Q: How does the starting antibody Fv sit on its target, a cyclic-phosphate processing Receiver domain-containing protein?

Target: MIMGYQLFLDDIRYPSKYYSTEMVLCRSYDEAVKYVEEHGIPEFISFDHDLGDTSDNEKTGYSFAKFLIDYMIDNGISTEFKYNIHSSNPVGADNIDSYLKAGFKYLRENM

Starting design: VH: QVQLQESGPGLVKPSETLSLTCTVSGSLKRVARLHWVRQPPGKGLEGLGVIMLFGETYYNSALMSRVTISKDNSKSQVSLKMSSLTAADTAVYYCAREKSGNRIAVWGQGTTVTVSS VL: DIQMTQSPSSLSASLGDRVTISCSASQGISGDLNWYQQKPDGTVKLLIYYASRLQSGVPSRFSGSGSGTDYTLTISSLQPEDIATYYCQQSENDLVTFGGGTKLEIK

A model of the two together, with the target as the first chain:
Amino acid sequence: MIMGYQLFLDDIRYPSKYYSTEMVLCRSYDEAVKYVEEHGIPEFISFDHDLGDTSDNEKTGYSFAKFLIDYMIDNGISTEFKYNIHSSNPVGADNIDSYLKAGFKYLRENM
Amino acid sequence: QVQLQESGPGLVKPSETLSLTCTVSGSLKRVARLHWVRQPPGKGLEGLGVIMLFGETYYNSALMSRVTISKDNSKSQVSLKMSSLTAADTAVYYCAREKSGNRIAVWGQGTTVTVSS
Amino acid sequence: DIQMTQSPSSLSASLGDRVTISCSASQGISGDLNWYQQKPDGTVKLLIYYASRLQSGVPSRFSGSGSGTDYTLTISSLQPEDIATYYCQQSENDLVTFGGGTKLEIK
Repeated sequence: MIMGYQLFLDDIRYPSKYYSTEMVLCRSYDEAVKYVEEHGIPEFISFDHDLGDTSDNEKTGYSFAKFLIDYMIDNGISTEFKYNIHSSNPVGADNIDSYLKAGFKYLRENM
Repeated sequence: QVQLQESGPGLVKPSETLSLTCTVSGSLKRVARLHWVRQPPGKGLEGLGVIMLFGETYYNSALMSRVTISKDNSKSQVSLKMSSLTAADTAVYYCAREKSGNRIAVWGQGTTVTVSS
Repeated sequence: DIQMTQSPSSLSASLGDRVTISCSASQGISGDLNWYQQKPDGTVKLLIYYASRLQSGVPSRFSGSGSGTDYTLTISSLQPEDIATYYCQQSENDLVTFGGGTKLEIK
């Protein structure tokens, strides 16, 4: 049985304020990465950019977008997931969107 | 399965430029991140740099002025060039594939490079 | 670059012993810590990733733990085939760095 799921990445907010469907909530980059490695690519992802990481090597929603494309390449997955970006950081949102579009274009052309 | 094979000269002279090639079986297009790592005789592993999906590179700060990593998807090859060689650059050189989840799960067999006059 | 410090640099133990190897990072790495085994012939094999996850095909006597800057690799019952050098490696940023290695010998 293949179960699709929807993922909400945000360090503070809850998916119920944005979506009526049940979603998997990940509070950090590390949680989201681990969840995808265990359960595969979700059918829908809602990204925040700023995840509250204060480390010298800050992990963001953009970091997760890069991880997702890498994961799809490594596993030969060409099926694009749908996504939204619920971030109030417009530069971060643009970076996520541009990277995913470039990544999906790469997958279509090379997979 | 993706497999990696390093190739290059076994012996080079000081001050010359090292050129190594990592040939990726299957397709380099299926490899998101690829690393070069070396190991001098009797010493530990030292990361030299990484090339990313879209060609961006990051290098070991102690070596970054001398190291260039590039890739050619059509030939399924990743190259390492290292200039201004000294005896300290004598090592086994590995190419290695990082799998998603930040782990280097696939390693080549390594190729020995000796820098000697 | 994040520096990784491993201890001990070498270790002798008897078959069946519990072996522990330590690794310390120069800054917090959020559990992005991997362990590798290098056999005497030079072959390198991933054992543990994300500090505690066992790579497929690795015997369950290997385990990892730790957080922040301090991590450990444990072999619960040393076997003859575990003669190797063990390396920790951080993946917190794009450039990976390795510990200095721990050479494990059997008495």

A: All structures and effects here are computed, not measured, with each outcome resting on a model's assessment of the predicted interface. Numbering is sequential along each chain.

Heavy-chain CDR-H1 and CDR-H2 lie against target helices around Ile73 and Tyr106, while CDR-H3 reaches target Glu37, Phe67 and Asp74. The light chain meets target Lys34 and Glu37 and a loop bearing Asn57 and Lys59.

Q: What does the first round, heavy-chain Phe54 to Leu, do?

A: This CDR-H2 ring rests against target Tyr99, Ala102 and Tyr106. With leucine, predicted affinity falls sharply, and no reliable pose emerges. A smaller side chain probably covers this aromatic patch less well.

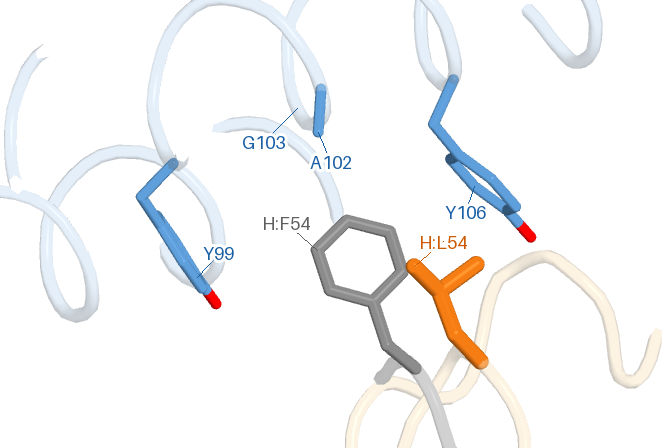
Heavy-chain Phe54 to Leu, old side chain gray and new orange, with target Tyr99, Ala102 and Tyr106 in blue. Dashes in these pictures mark polar contacts in a single prediction; the description keeps to bonds found in a majority of the models.

Q: And heavy-chain Gly101 to Leu, in CDR-H3?

A: The glycine backbone hydrogen-bonds to target Glu37. The swap is strongly disfavored by the calculation in this sequence context. The placement is too uncertain for contacts to explain why.

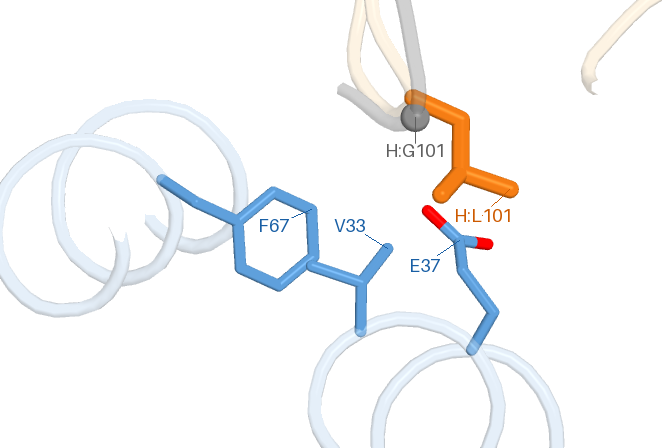
Heavy-chain Gly101 to Leu, with target Val33, Glu37 and Phe67.

Q: What about heavy-chain Val31 to Leu?

A: This CDR-H1 valine only grazes target Ile73. Predicted affinity decreases steeply, leaving no trustworthy pose. Valine may help shape the loop.

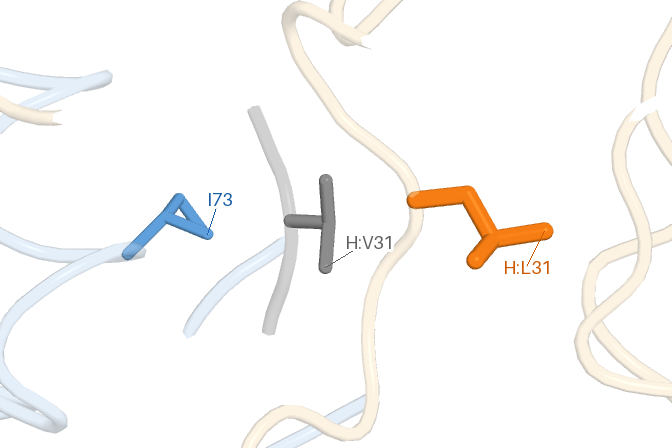
Heavy-chain Val31 to Leu, overlaid on the earlier pose beside target Ile73.

Q: How does light-chain Tyr50 to Phe fare?

A: The CDR-L2 tyrosine brushes target Val33 and Glu37. Predicted affinity hardly moves, so tyrosine stays. Phenylalanine leans on target Lys34, and the hydroxyl seems dispensable.

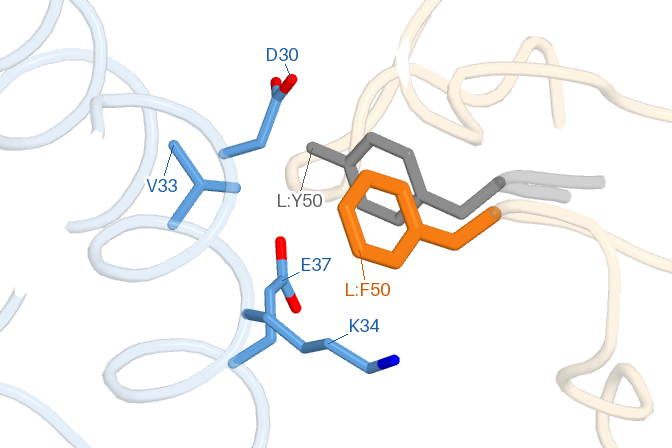
Light-chain Tyr50 to Phe, with target Val33, Lys34 and Glu37.

Q: And heavy-chain Lys29 to Ala?

A: This CDR-H1 lysine touches and hydrogen-bonds to target Asn110, and its backbone bonds to target Tyr106. Alanine underperforms in silico. Its pose is uncertain, but the long side chain may help seat the loop.

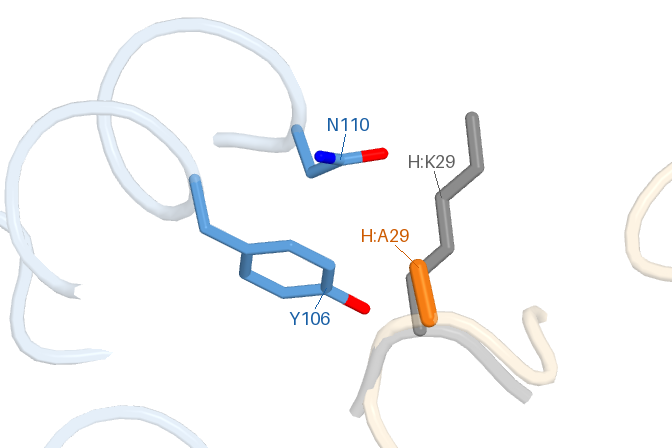
Heavy-chain Lys29 to Ala, with target Tyr106 and Asn110.

Q: What comes of light-chain Glu92 to Gly?

A: The CDR-L3 glutamate lies against target Asn57, with backbone hydrogen bonds to it and target Lys59. The calculation is indifferent, and glutamate stays. Glycine keeps the Asn57 bond, while new ones, including light-chain Ser30 to target Ser55, may offset the losses.

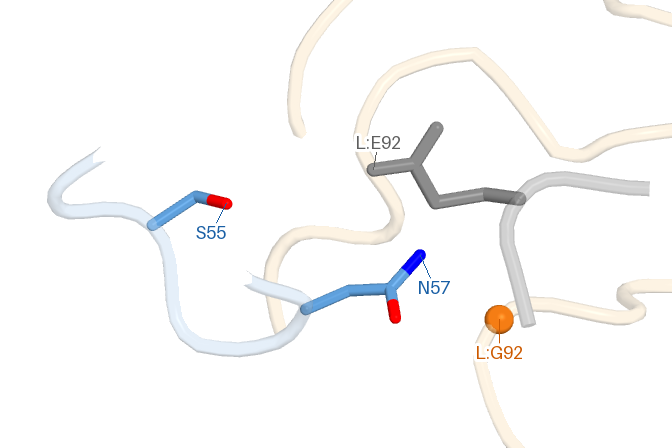
Light-chain Glu92 to Gly, with target Ser55 and Asn57.

Q: And heavy-chain Ala32 to Gly?

A: This CDR-H1 alanine nestles against target Asp70 and Ile73. Glycine is predicted to impair binding severely, with no dependable pose. Removing the methyl may cost packing or loosen the loop.

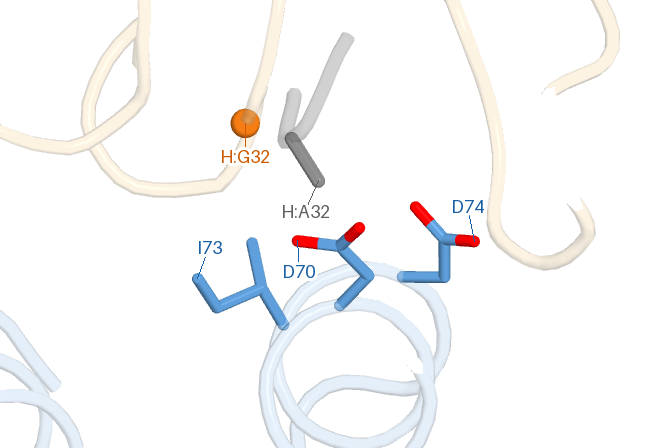
Heavy-chain Ala32 to Gly, with target Asp70, Ile73 and Asp74.

Q: What about heavy-chain Lys99 to Met and Gly101 to Leu, with light-chain Ser30 to Ala?

A: Beforehand, Lys99 skims target Asp74, Gly101 bonds to target Glu37, and Ser30, in CDR-L1, skims target Asp30. The trio outperforms the start in silico and becomes the best design so far.

Heavy-chain Met99 contacts target Asp74, heavy-chain Leu101 settles against target Tyr29, Val33 and Phe67, and light-chain Ala30 meets target Asn57 and Lys59. Leucine plausibly suits its hydrophobic patch, but it was strongly disfavored alone, so the gain appears to need one or both partners.

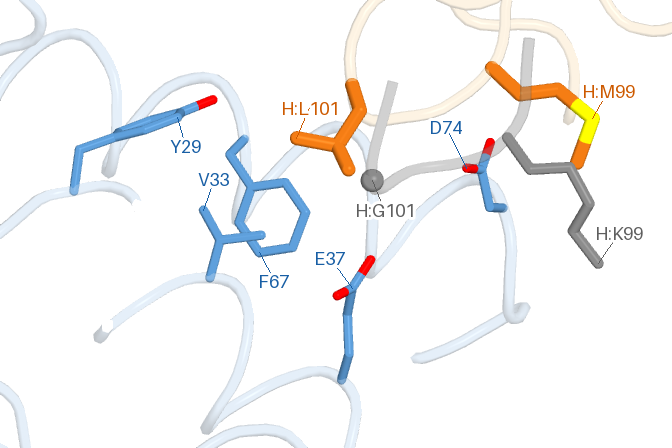
Heavy-chain Gly101 to Leu and Lys99 to Met, with target Tyr29, Val33, Phe67 and Asp74.

Q: And heavy-chain Phe54 to Ser and Leu101 to Ile, with light-chain Ile29 to Val?

A: Phe54 covers the target's Tyr106 patch, Leu101 its Phe67 patch, and Ile29 just reaches its Asn57. Predicted affinity falls a long way, and the pose is unresolved. Losing the ring is a likely contributor, given the first round, though the swaps cannot be separated.

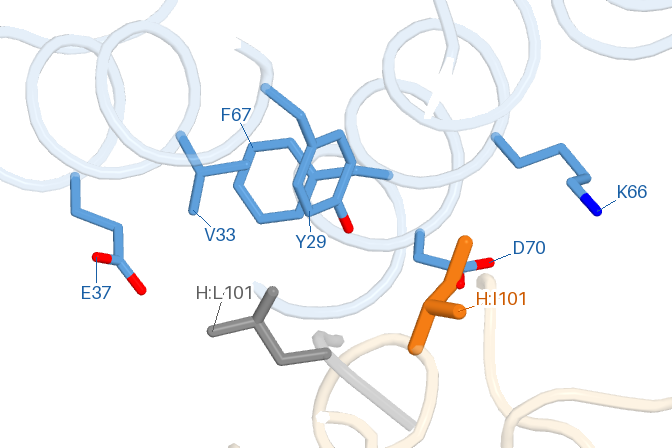
Heavy-chain Leu101 to Ile, overlaid on the earlier pose with target Tyr29, Val33 and Phe67.

Q: What does heavy-chain Ser100 to Arg do?

A: The CDR-H3 serine touches target Phe67 and Asp70 and hydrogen-bonds to Asp74. Predicted affinity rises, and the swap is kept. Arginine forms salt bridges with target Glu37 and Asp74 and lies along Phe67, Asp70 and Tyr71, although light-chain Arg53 loses its own bridge to Glu37. A long, positive side chain seems well matched to aromatic rings bordered by acids.

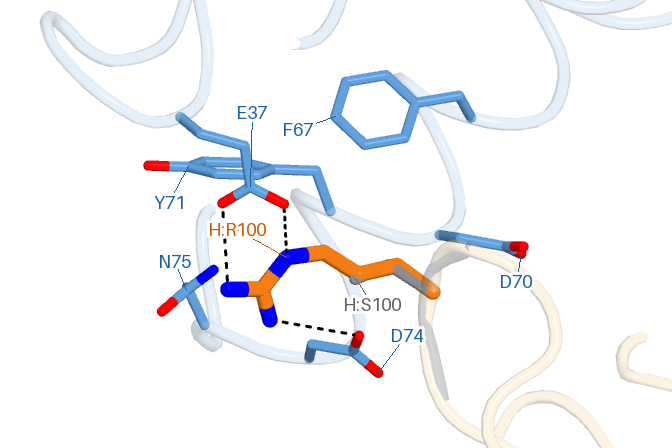
Heavy-chain Ser100 to Arg, with target Glu37, Phe67, Tyr71 and Asp74.

Q: How about heavy-chain Arg30 to Ser and Leu101 to His, with light-chain Ile29 to Tyr?

A: Arg30 touches target Met111 and bonds to the target's Asp74 backbone, Leu101 contacts target Val33 and Phe67, and Ile29 has no stable partner. The combination underperforms badly in silico.

The pose shifts. Heavy-chain His101 keeps target Phe67 and bonds to Glu37, while the new serine and tyrosine make only glancing contact. Salt bridges from heavy-chain Arg97 to target Asp74 and heavy-chain Arg100 to target Glu37 disappear. These losses may contribute, but no single swap can be blamed.

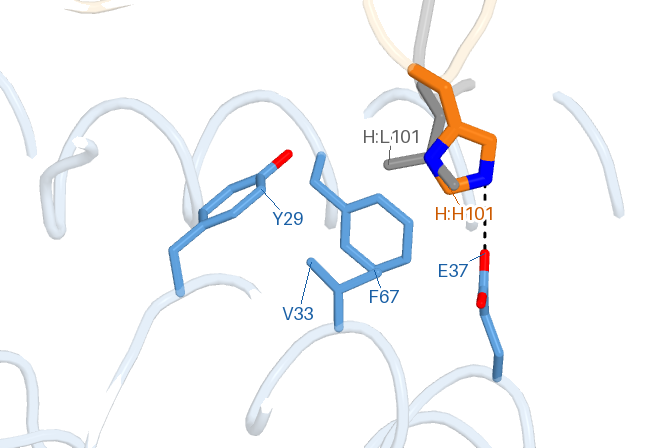
Heavy-chain Leu101 to His, with target Val33, Glu37 and Phe67.

Q: And light-chain Tyr50 to Ile?

A: The tyrosine now touches and hydrogen-bonds to target Asp30. Predicted affinity is about level, so tyrosine remains. Isoleucine makes no lasting contact, suggesting this position contributes little.

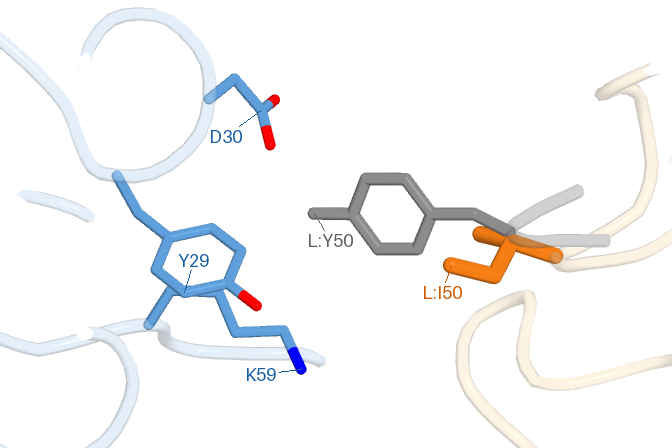
Light-chain Tyr50 to Ile, with target Tyr29, Asp30 and Lys59.

Q: What about light-chain Gly28 to Ser?

A: This CDR-L1 glycine has no consistent target contact. The swap is neutral in silico and is left behind. Serine finds no steady partner either, which probably explains the tie.

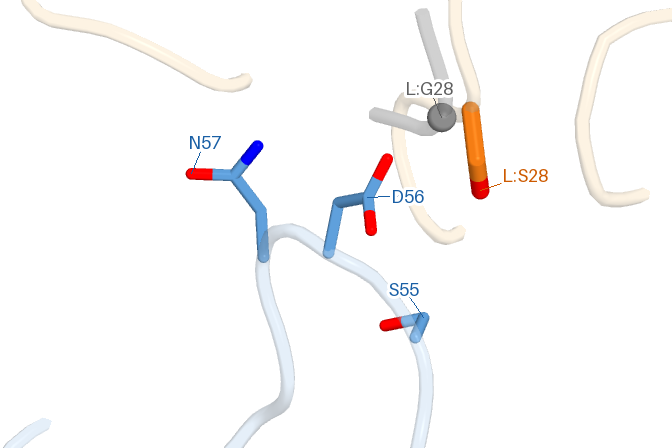
Light-chain Gly28 to Ser, with target Ser55, Asp56 and Asn57.

Q: And heavy-chain Arg100 to Asn?

A: Arginine bridges target Glu37 and Asp74 and lies across Phe67 and Tyr71. Asparagine is heavily disfavored by the calculation and cannot be placed reliably. It presumably lacks the reach and charge that suit this site.

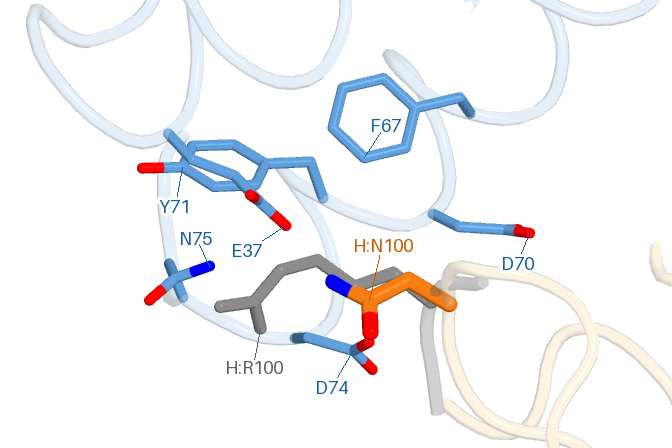
Heavy-chain Arg100 to Asn, with target Glu37, Phe67, Tyr71 and Asp74.

Q: What happens with heavy-chain Met52 to Gly?

A: This CDR-H2 methionine makes no persistent target contact. Predicted affinity increases, giving a new best design so far.

Glycine makes none either, but heavy-chain Phe54 regains target Tyr99 and light-chain Ala30 regains target Lys59. Light-chain Arg53 also takes back the bridge to target Glu37 from heavy-chain Arg100. The effect looks indirect, perhaps through extra room or flexibility in the loop.

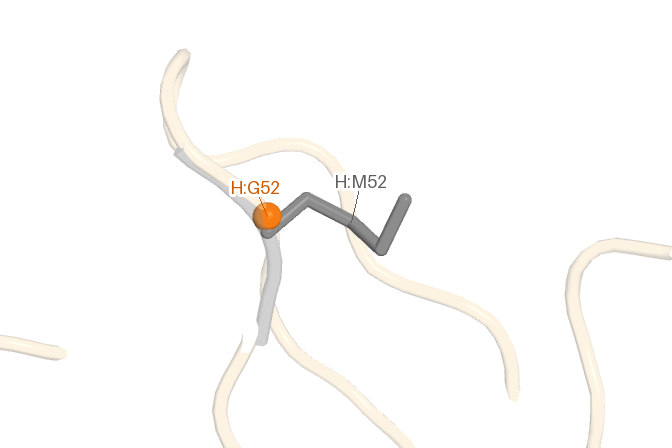
Heavy-chain Met52 to Gly, with no target residue near enough to draw.

Q: And light-chain Ala30 to Ile?

A: Alanine rests on target Lys59. The swap is predicted to impair binding. Isoleucine touches target Asn57, Glu58 and Lys59, but light-chain Glu92 loses its packing against Asn57, so the added bulk may crowd this loop.

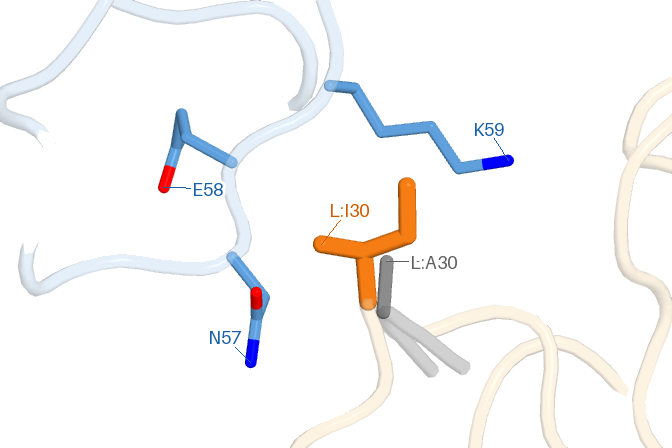
Light-chain Ala30 to Ile, with target Asn57, Glu58 and Lys59.

Q: How do heavy-chain Ala32 to Thr, Leu53 to Gln and Phe54 to Met fare together?

A: Ala32 now grazes target Asp70 and Ile73, Leu53 contacts target Ile73 and Tyr106, and Phe54 spans target Tyr99, Ala102, Gly103 and Tyr106. Predicted affinity decreases. Threonine packs more closely and glutamine keeps leucine's partners, but methionine retains only Tyr106. Reduced coverage there is a plausible cause, though this round does not isolate it.

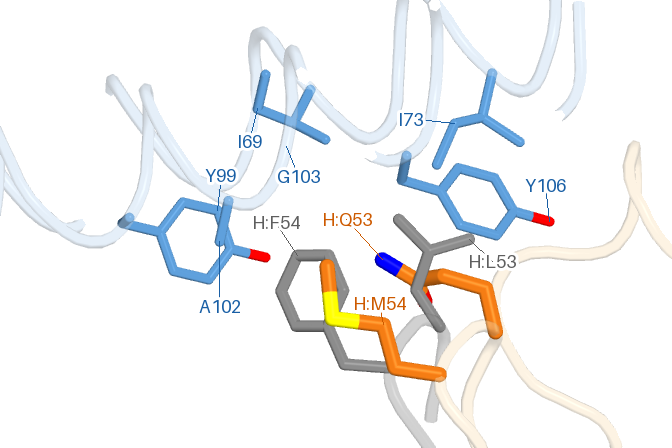
Heavy-chain Phe54 to Met and Leu53 to Gln, with target Ile73, Tyr99 and Tyr106.

Q: And light-chain Ile29 to Leu?

A: This CDR-L1 isoleucine has no regular target partner. Predicted affinity is essentially unchanged, and isoleucine stays. Leucine brushes target Asn57, which light-chain Ala30 now also contacts, apparently to little effect.

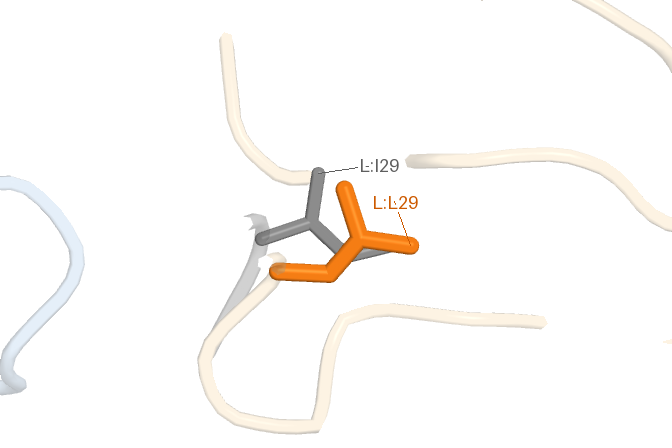
Light-chain Ile29 to Leu, with no target residue near enough to draw.

Q: Which design is best overall?

A: It carries heavy-chain Met52 to Gly, Lys99 to Met, Ser100 to Arg and Gly101 to Leu, plus light-chain Ser30 to Ala. It far outperforms the start in silico, and its interface is confidently predicted.

Final design: VH: QVQLQESGPGLVKPSETLSLTCTVSGSLKRVARLHWVRQPPGKGLEGLGVIGLFGETYYNSALMSRVTISKDNSKSQVSLKMSSLTAADTAVYYCAREMRLNRIAVWGQGTTVTVSS VL: DIQMTQSPSSLSASLGDRVTISCSASQGIAGDLNWYQQKPDGTVKLLIYYASRLQSGVPSRFSGSGSGTDYTLTISSLQPEDIATYYCQQSENDLVTFGGGTKLEIK

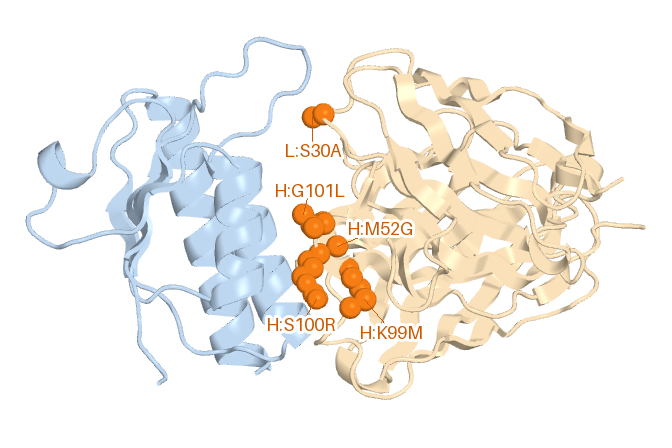
The final complex, target pale blue and binder pale orange, with side chains changed from the start as orange spheres.

Q: What does this target want from a binder?

A: The predictions favor an interface led by the heavy chain. Its aromatic Phe54 covers the target helix from Tyr99 to Tyr106, and its long, positive Arg100 joins heavy-chain Arg97 at target Asp74. Hydrophobic heavy-chain Leu101 fits beside target Val33 and Phe67, though it is favored only as introduced with heavy-chain Met99 and light-chain Ala30.

Around these, the calculation prefers heavy-chain Gly52 and keeping heavy-chain Lys29, Val31 and Ala32. Light-chain positions 28, 29, 50 and 92 tolerate the single swaps tried. The predictions argue against losing the ring at heavy-chain 54, a short neutral side chain at heavy-chain 100, and extra bulk at light-chain 30.